The target was a Tox-PL domain-containing protein from the bacterium Chitinophaga fulva; the sequence shown may be only one domain of it.

Target sequence: MEKGRAPSFLENYFGRKFTYNLTIDQIKGRVGKPGDLGIVISIRGGGSAHVFNIYNNRGIIQFLDAQTGKVANLKDNYKVFGLLRTN

The site combined a helical patch (S8, F9, L10, Y13, F14), strand residues (L37 to I39, I41, A49 to V51, N53) and loops (R5 to P7, A66 to G69, T86). It was largely greasy, with polar spots at its edges and one positive charge at R5.

The binder was a nanobody, a single antibody domain that mostly uses three loops, CDR1, CDR2 and CDR3. Its residues are numbered straight along the chain.

Starting binder: QVQLQESGGGLVQAGGSLRLSCAASGYTSSNYNNGWYRQAPGKEREFVAAILLGVYTKYADSVKGRFTISRDNAKNTVYLQMNSLKPEDTAVYYCAAGDIFDDEPDYWGQGTQVTVSS

The predicted pose of the binder on its target:
Amino acid sequence: MEKGRAPSFLENYFGRKFTYNLTIDQIKGRVGKPGDLGIVISIRGGGSAHVFNIYNNRGIIQFLDAQTGKVANLKDNYKVFGLLRTN
Amino acid sequence: QVQLQESGGGLVQAGGSLRLSCAASGYTSSNYNNGWYRQAPGKEREFVAAILLGVYTKYADSVKGRFTISRDNAKNTVYLQMNSLKPEDTAVYYCAAGDIFDDEPDYWGQGTQVTVSS
């Protein structure tokens, strides 16, 4: 369950659905093999959403801001996370 | 409000190359996809290429292997590298941007002309 809209364009493009209500540790477990890729949707308490890329870079899991390409700031008060694996 | 400005169009001989640029401003989040579309005289505008979340690319079949879309996040600029150009690539090329929650682009540039002579 989430307050924001599901990003249907991304789901249609990849032919997969976001899985919501994951902790960050559960998300990391789902991209546990080197080279694993995904898209993380993060929803704040007010319902606003932000989307990150996630990449397992040789065992180091990186959350990357899609617009800047820099390490994502996960200190915002996010309440709900979802993951869509892209590979 | 998102503003998009294309540049880099021009006249080129068949087999040649051009690089189009799209400078973007006014984004309020990282939740935008970028794309290129083109319209030849008397034809409907058609999809050329898209880059999703800065990393995932999609191409029309007619341009696969010849065109490459990329994004420079630091400059907030999207590129279309067009190689092995053919006369049928002649068109006005439009840069587009859309929220990842929308099925279609929300914002369009004014277009840049690409003319490929035989």

In the starting model, CDR1 lay near the target's H50, V51 and Q67, CDR2 covered the helical patch and neighboring strands, and CDR3 reached A6, P7 and V51. Each round tried a swap on the running best, which was replaced only when a variant was predicted to do better. All the structures and effects described here were computed by a model; none has been confirmed by experiment.

The first round tested D102E in CDR3. D102 had no steady contact with the target, and the swap kept its negative charge while lengthening the side chain. Under D102E, the predicted affinity of this binder did not clearly move, so the starting design remained the running best. E102 only grazed the target's F9, while the binder's S30 lost its packing against A66. One extra methylene probably offered too little new contact to matter.

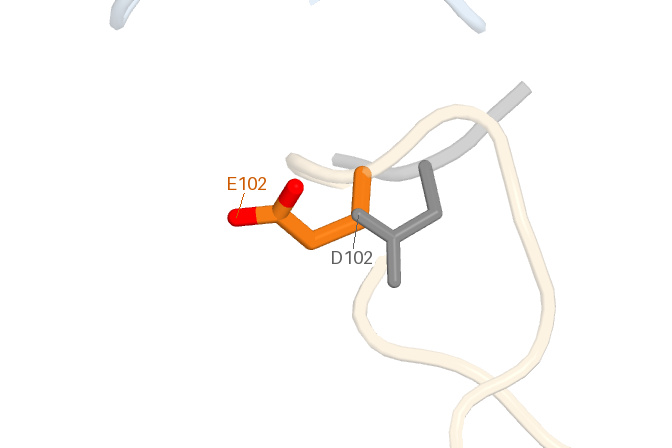
Close-up of D102E, with the old side chain in gray, the new one in orange and the target in blue; no target residue is close enough to be drawn. Throughout, dashed lines are the polar contacts of just the one model drawn; a bond that most other predictions lack is treated as absent in the text.

Next came Y56H in CDR2. Y56 packed against the target's F14, I39 and T86, and its side chain also hydrogen-bonded to T86. With Y56H, the binder may well bind the target less avidly, according to the prediction, and the swap was dropped. The model could not place H56 with confidence. Histidine keeps an aromatic ring, but a smaller and more polar one without tyrosine's hydroxyl, which may suit this greasy pocket less well.

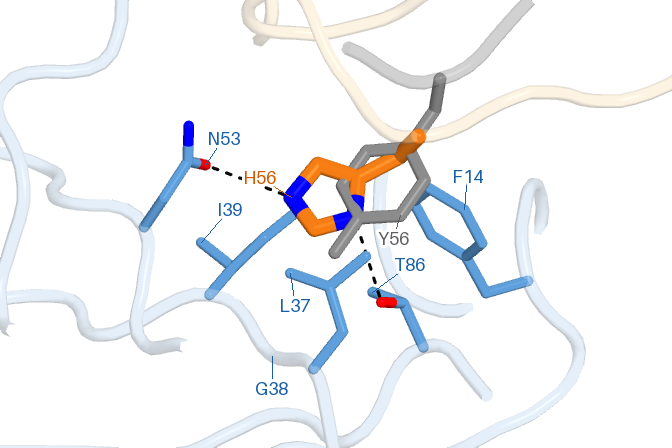
Close-up of Y56H, with the target's F14, L37, G38, I39, N53 and T86 drawn.

The third round turned to N33A in CDR1, where N33 made only a light contact with the target's F9. With N33A, the binder was expected to bind less tightly, and N33 stayed. The position of A33 was uncertain. Alanine is smaller and cannot hydrogen-bond through its side chain, but so slight an original contact does not really explain the loss.

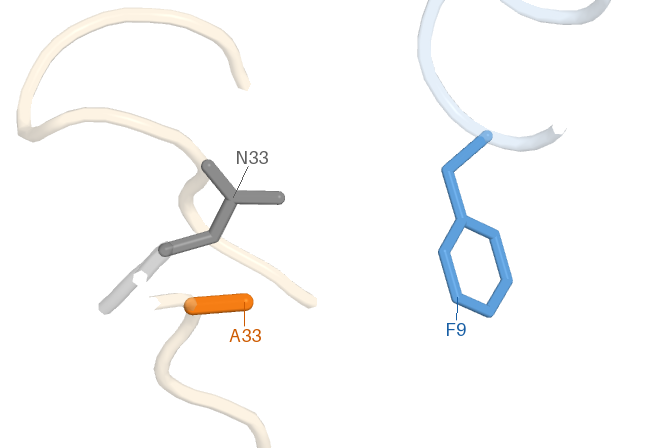
Close-up of N33A beside the target's F9.

Two swaps then went in together: S29T in CDR1 and L52V in CDR2. S29 lightly touched the target's Q67, whereas L52 packed against F9 and Y13. Curator note: with S29T + L52V in place, the binder plausibly binds the target worse, as far as the model can predict. The pair was not kept, and neither new side chain was placed reliably. Valine is shorter than leucine and may fill the space by F9 and Y13 less well, but this round alone could not separate the two swaps.

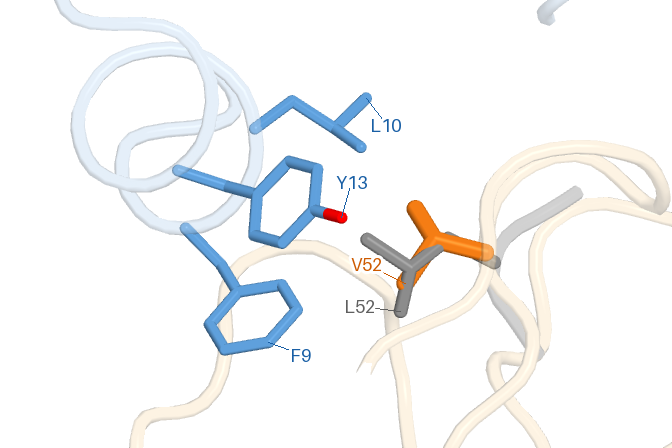
Close-up of L52V, laid onto the earlier design's pose, with the target's F9, L10 and Y13 drawn.

S29 was then tested alone as S29G, which removed the side chain that had brushed the target's Q67. Following S29G, the binder–target complex showed essentially unchanged binding in the prediction, and the running best stood. G29 had no steady contact. Elsewhere, the binder's N73 side chain gained a hydrogen bond to the backbone of Q67, while Y27 lost its packing on Q67, S30 on A66 and F101 on A6. The small serine side chain probably contributed little of its own.

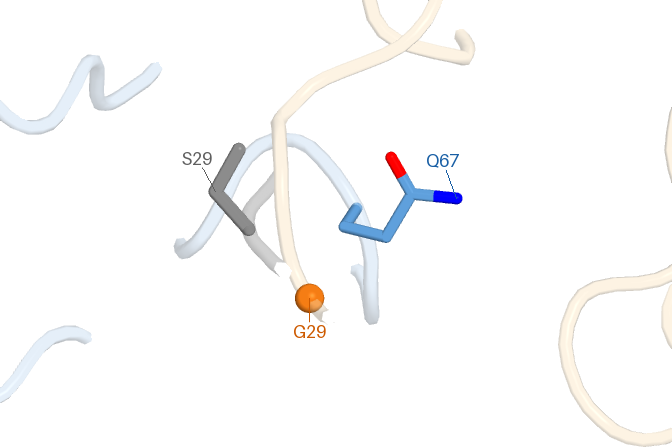
Close-up of S29G near the target's Q67.

Y56L brought the work back to CDR2, replacing the tyrosine that packed against the target's F14, I39 and T86 and hydrogen-bonded to T86. The Y56L form of the binder was predicted to grip the target less tightly, and Y56 was retained. L56 had no dependable placement. Leucine is greasy, but it has neither an aromatic ring nor a hydroxyl, so greasiness alone was probably not enough.

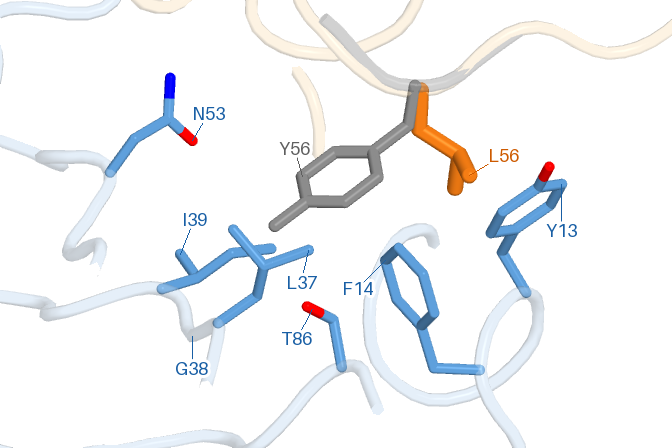
Close-up of Y56L, laid onto the earlier design's pose, with the target's Y13, F14, L37, G38, I39, N53 and T86 drawn.

S30N changed a CDR1 residue whose side chain hydrogen-bonded to the target's H50 and which packed on A66 and Q67. Under S30N, the predicted affinity of this binder did not clearly move, and S30 was kept. N30 hydrogen-bonded to D65 instead and still packed on Q67. The binder's N31 gained packing on V51, L52 on L10 and F101 on A49. One polar side chain had replaced another, so the exchange of polar partners may have roughly balanced out.

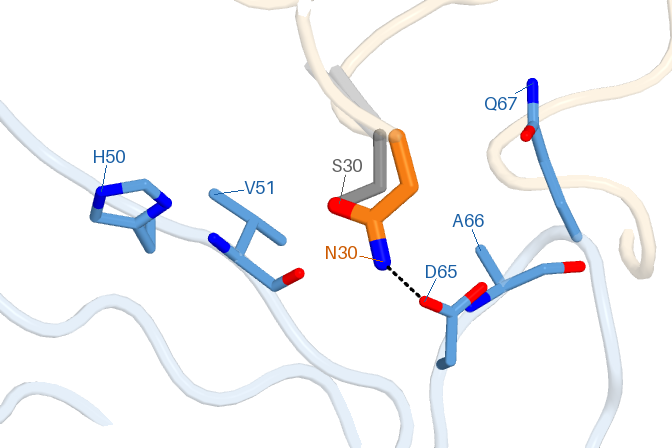
Close-up of S30N, with the target's H50, V51, D65, A66 and Q67 drawn.

Y56N put a compact, polar side chain where tyrosine had packed on the target's F14, I39 and T86 and bonded to T86. With Y56N, the binder may well bind the target less avidly, the model predicted, so the tyrosine remained. N56 could not be located confidently. Asparagine can hydrogen-bond, but it lacks the broad ring that would cover F14 and I39.

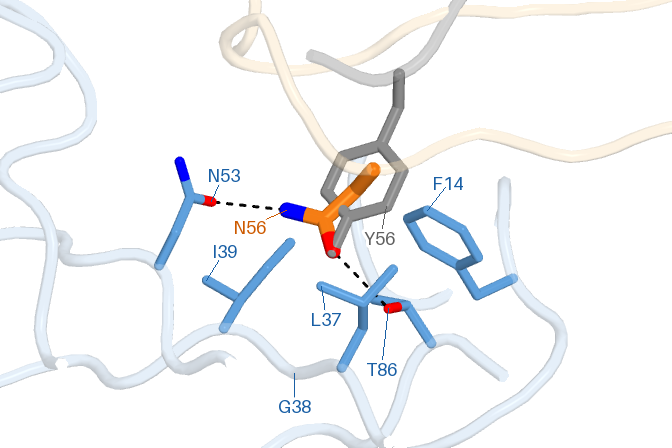
Close-up of Y56N, with the target's F14, L37, G38, I39, N53 and T86 drawn.

N31T moved the work to the tip of CDR1. The N31 side chain had hydrogen-bonded to the target's backbone at A49 and V51. With N31T, the binder was expected to bind more tightly, and T31 was carried forward in the running best. Those side-chain bonds gave way to hydrogen bonds from the binder's own backbone at T28, S29 and T31 to Q67, while the Y32 side chain now bonded to the backbone of V51. Y27 lost its packing on Q67, and S30 lost its contacts with H50 and A66. The new bonds may have more than repaid those losses.

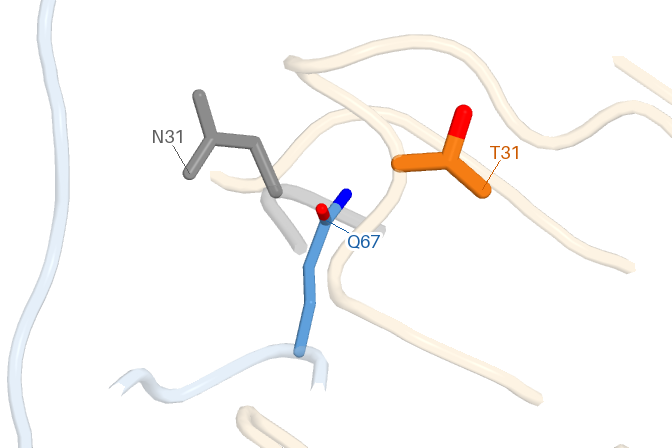
Close-up of N31T by the target's Q67, with the old binder laid onto the new pose.

In this new background, F101Y altered CDR3, where F101 packed against the target's R5, P7 and I41. The swap kept the ring and added a hydroxyl. Curator note: with F101Y in place, the binder plausibly binds the target much worse, by the model's prediction, so F101 stayed. No trustworthy position emerged for Y101. The added polar group may have been poorly accommodated here, though the contacts do not show how.

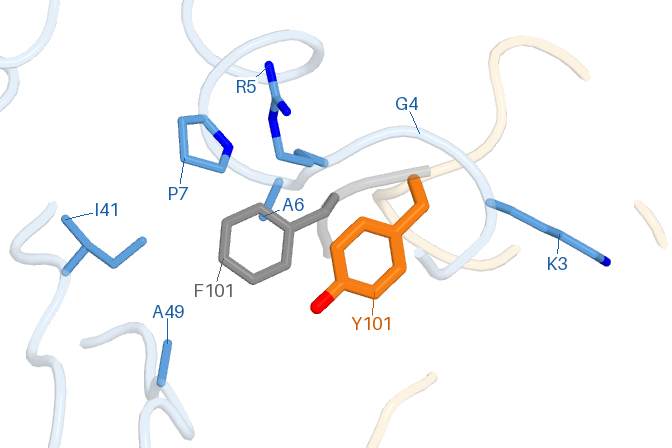
Close-up of F101Y, with the target's K3, G4, R5, A6, P7, I41 and A49 drawn.

Y56S kept a hydroxyl at position 56 but removed the ring that packed on the target's F14, I39 and T86. Following Y56S, the binder–target complex showed severely impaired binding in the prediction, and the swap was rejected. S56 was not placed with confidence. Serine is probably too small to fill the space tyrosine had occupied.

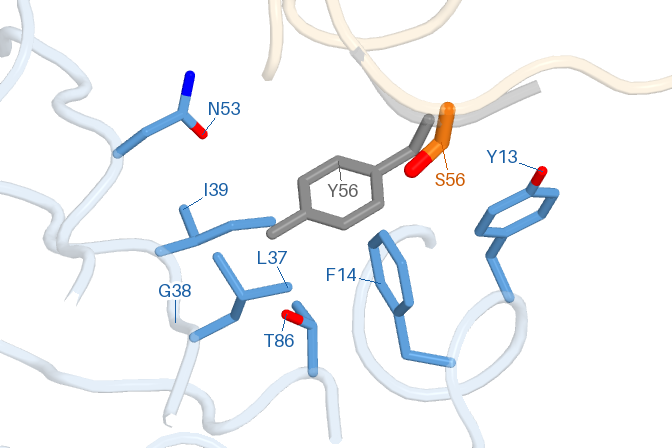
Close-up of Y56S, with the target's Y13, F14, L37, G38, I39, N53 and T86 drawn.

Y32K tested the CDR1 tyrosine that packed on the target's V51, A66 and Q67 while its side chain hydrogen-bonded to the backbone of V51. The Y32K form of the binder was predicted to grip the target far less tightly, leaving Y32 in the running best. The model gave no reliable pose for K32. Lysine trades a flat aromatic ring for a flexible, positively charged chain, a likely poor match for a surface that includes V51 and A66.

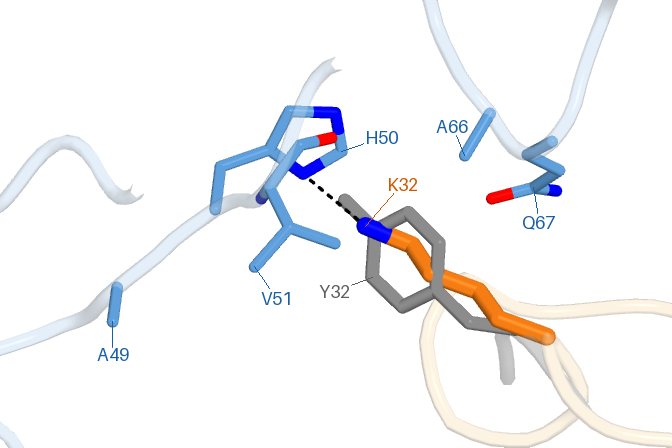
Close-up of Y32K, with the target's A49, H50, V51, A66 and Q67 drawn.

S29T returned, this time alone and beside T31. The backbone of S29 now hydrogen-bonded to the target's Q67. Under S29T, the predicted affinity of this binder did not clearly move, so S29 stayed. T29 only skimmed Q67, and the binder's R71 lost its side-chain bond to the Q67 backbone. In exchange, F101 packed on A6 and D102 formed a salt bridge with R5. These gains and losses may have offset one another. The result also hints that L52V caused the earlier pair's trouble, although the background had changed.

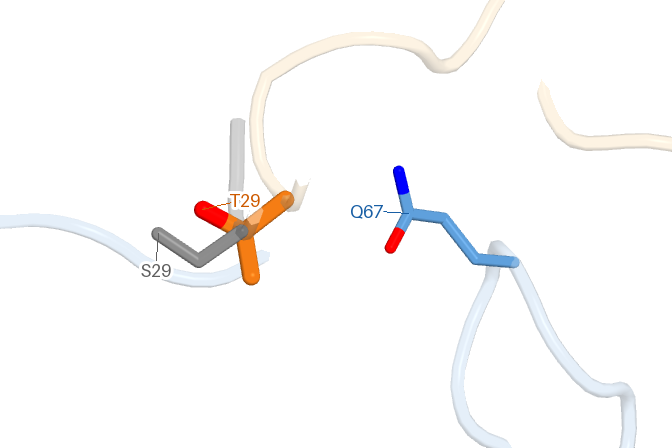
Close-up of S29T near the target's Q67.

T31I replaced the new threonine with a larger, wholly nonpolar side chain. The hydrogen bond from T31 to the target's Q67 came from the backbone, not the side chain. With T31I, the binder may well bind the target more avidly, the model predicted, and I31 joined the running best. I31 kept that backbone bond, while T28 lost its own. The binder's L53 gained packing on L10, and I100 on P7. Isoleucine probably worked because the bond at this position did not depend on a polar side chain.

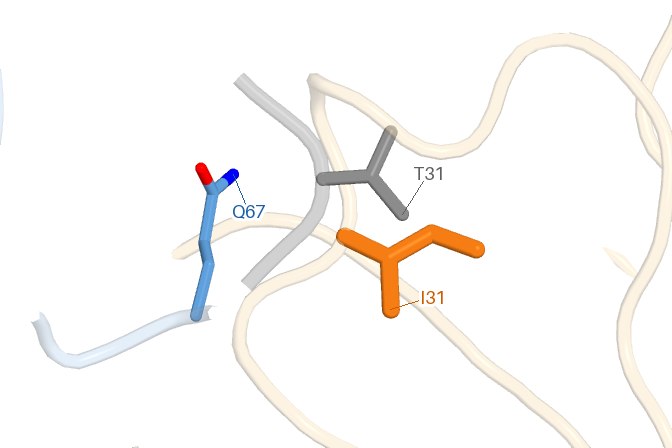
Close-up of T31I beside the target's Q67.

F101Y then reappeared in CDR3, paired with D103E. F101 packed on the target's R5, A6 and P7, and D103 on F9. With F101Y + D103E, the binder was expected to bind more tightly, and both swaps were carried forward. Y101 and E103 touched the same target residues as their predecessors, so the contacts do not explain the gain. F101Y had fared badly alone, but that was with T31 rather than I31, so the credit cannot be assigned to D103E or to either swap separately.

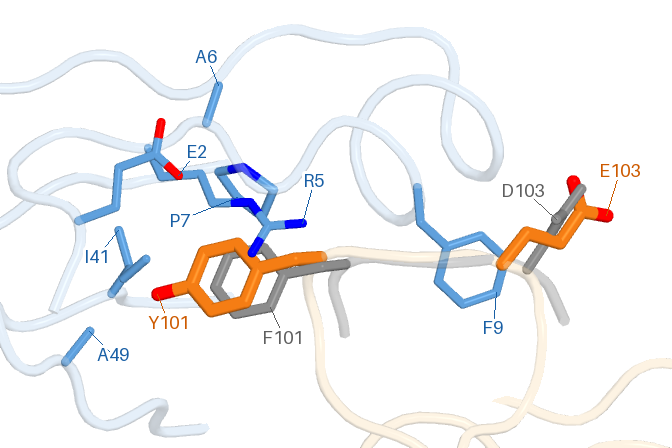
Close-up of F101Y + D103E, with the target's E2, R5, A6, P7, F9, I41 and A49 drawn.

L53F + Y56I changed two CDR2 contacts at once. L53 packed on the target's L10, I39, V51 and A66, with its backbone hydrogen-bonded to N53; Y56 still packed on F14, I39 and T86 and bonded to T86. Curator note: with L53F + Y56I in place, the binder plausibly binds the target far worse, on the model's prediction, and neither swap was kept. Both new side chains lacked a confident placement. Phenylalanine may be too bulky for the space at 53, while isoleucine lacks tyrosine's ring and hydroxyl, but their separate effects remain unknown.

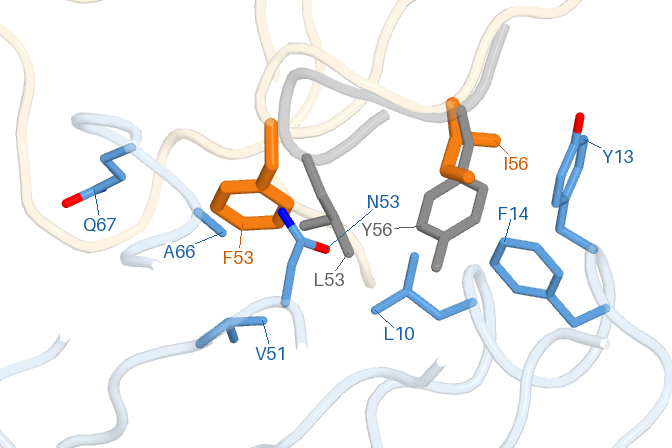
Close-up of L53F + Y56I, laid onto the earlier design's pose, with the target's L10, Y13, F14, V51, N53, A66 and Q67 drawn.

Y101N replaced the CDR3 tyrosine that packed on the target's R5, A6 and P7. Following Y101N, the binder–target complex showed drastically impaired binding in the prediction, and Y101 was retained. N101 made only faint contacts with M1, E2 and A6. The binder's N73 lost its packing on Q67, and D102 its salt bridge with R5. A small polar side chain probably could not replace the ring's broad contact.

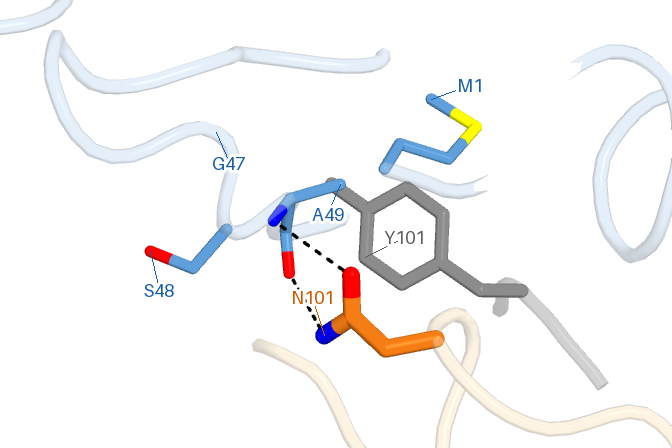
Close-up of Y101N, with the old binder laid onto the new pose and the target's M1, G47, S48 and A49 drawn.

The overall best was therefore the design carrying N31I, F101Y and D103E relative to the start. It was predicted to bind far better than the starting binder, with moderate confidence in its modelled interface.

Final binder: QVQLQESGGGLVQAGGSLRLSCAASGYTSSIYNNGWYRQAPGKEREFVAAILLGVYTKYADSVKGRFTISRDNAKNTVYLQMNSLKPEDTAVYYCAAGDIYDEEPDYWGQGTQVTVSS

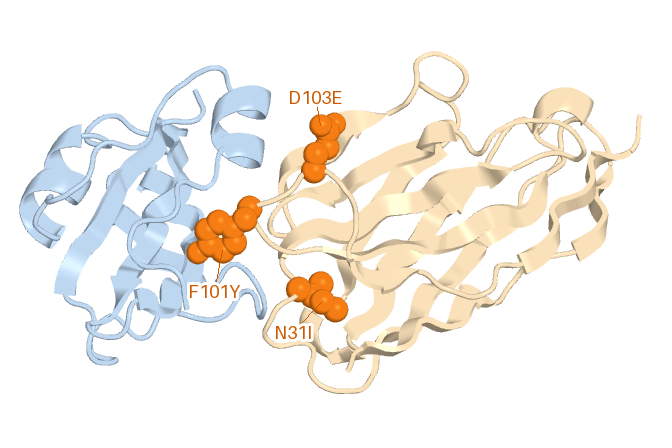
The whole final complex, with the target in pale blue, the binder in pale orange and the side chains that differ from the start as orange spheres.

Taken together, the predictions favored a binder that covers this target's greasy surface with well-fitted side chains and keeps polar groups where they have partners. Position 56 gave the clearest lesson: tyrosine, with both ring and hydroxyl, served F14, I39 and T86, and histidine, leucine, asparagine and serine were each predicted to be worse. Isoleucine also failed there, but only alongside L53F. Y32 likewise appeared to need its aromatic ring and hydrogen-bonding group near V51, A66 and Q67; lysine was a poor substitute.

At position 31, threonine improved on asparagine and isoleucine on threonine, favoring a nonpolar side chain while the backbone bonds to Q67. Leucines at 52 and 53 suited the patch around F9, L10, Y13, I39 and V51, though their replacements were tested only in pairs. Position 101 favored an aromatic residue against R5, A6 and P7. Tyrosine succeeded there only with E103 and I31 present, so that choice depends on context, while asparagine was best avoided.

An acidic D102 could pair with the target's R5, although lengthening it to glutamate made no clear difference when tested in the starting design. Positions 29 and 30 tolerated the small changes tried, making them less promising places to seek large gains. N33 was better left alone than cut back to alanine, for reasons the contacts leave open.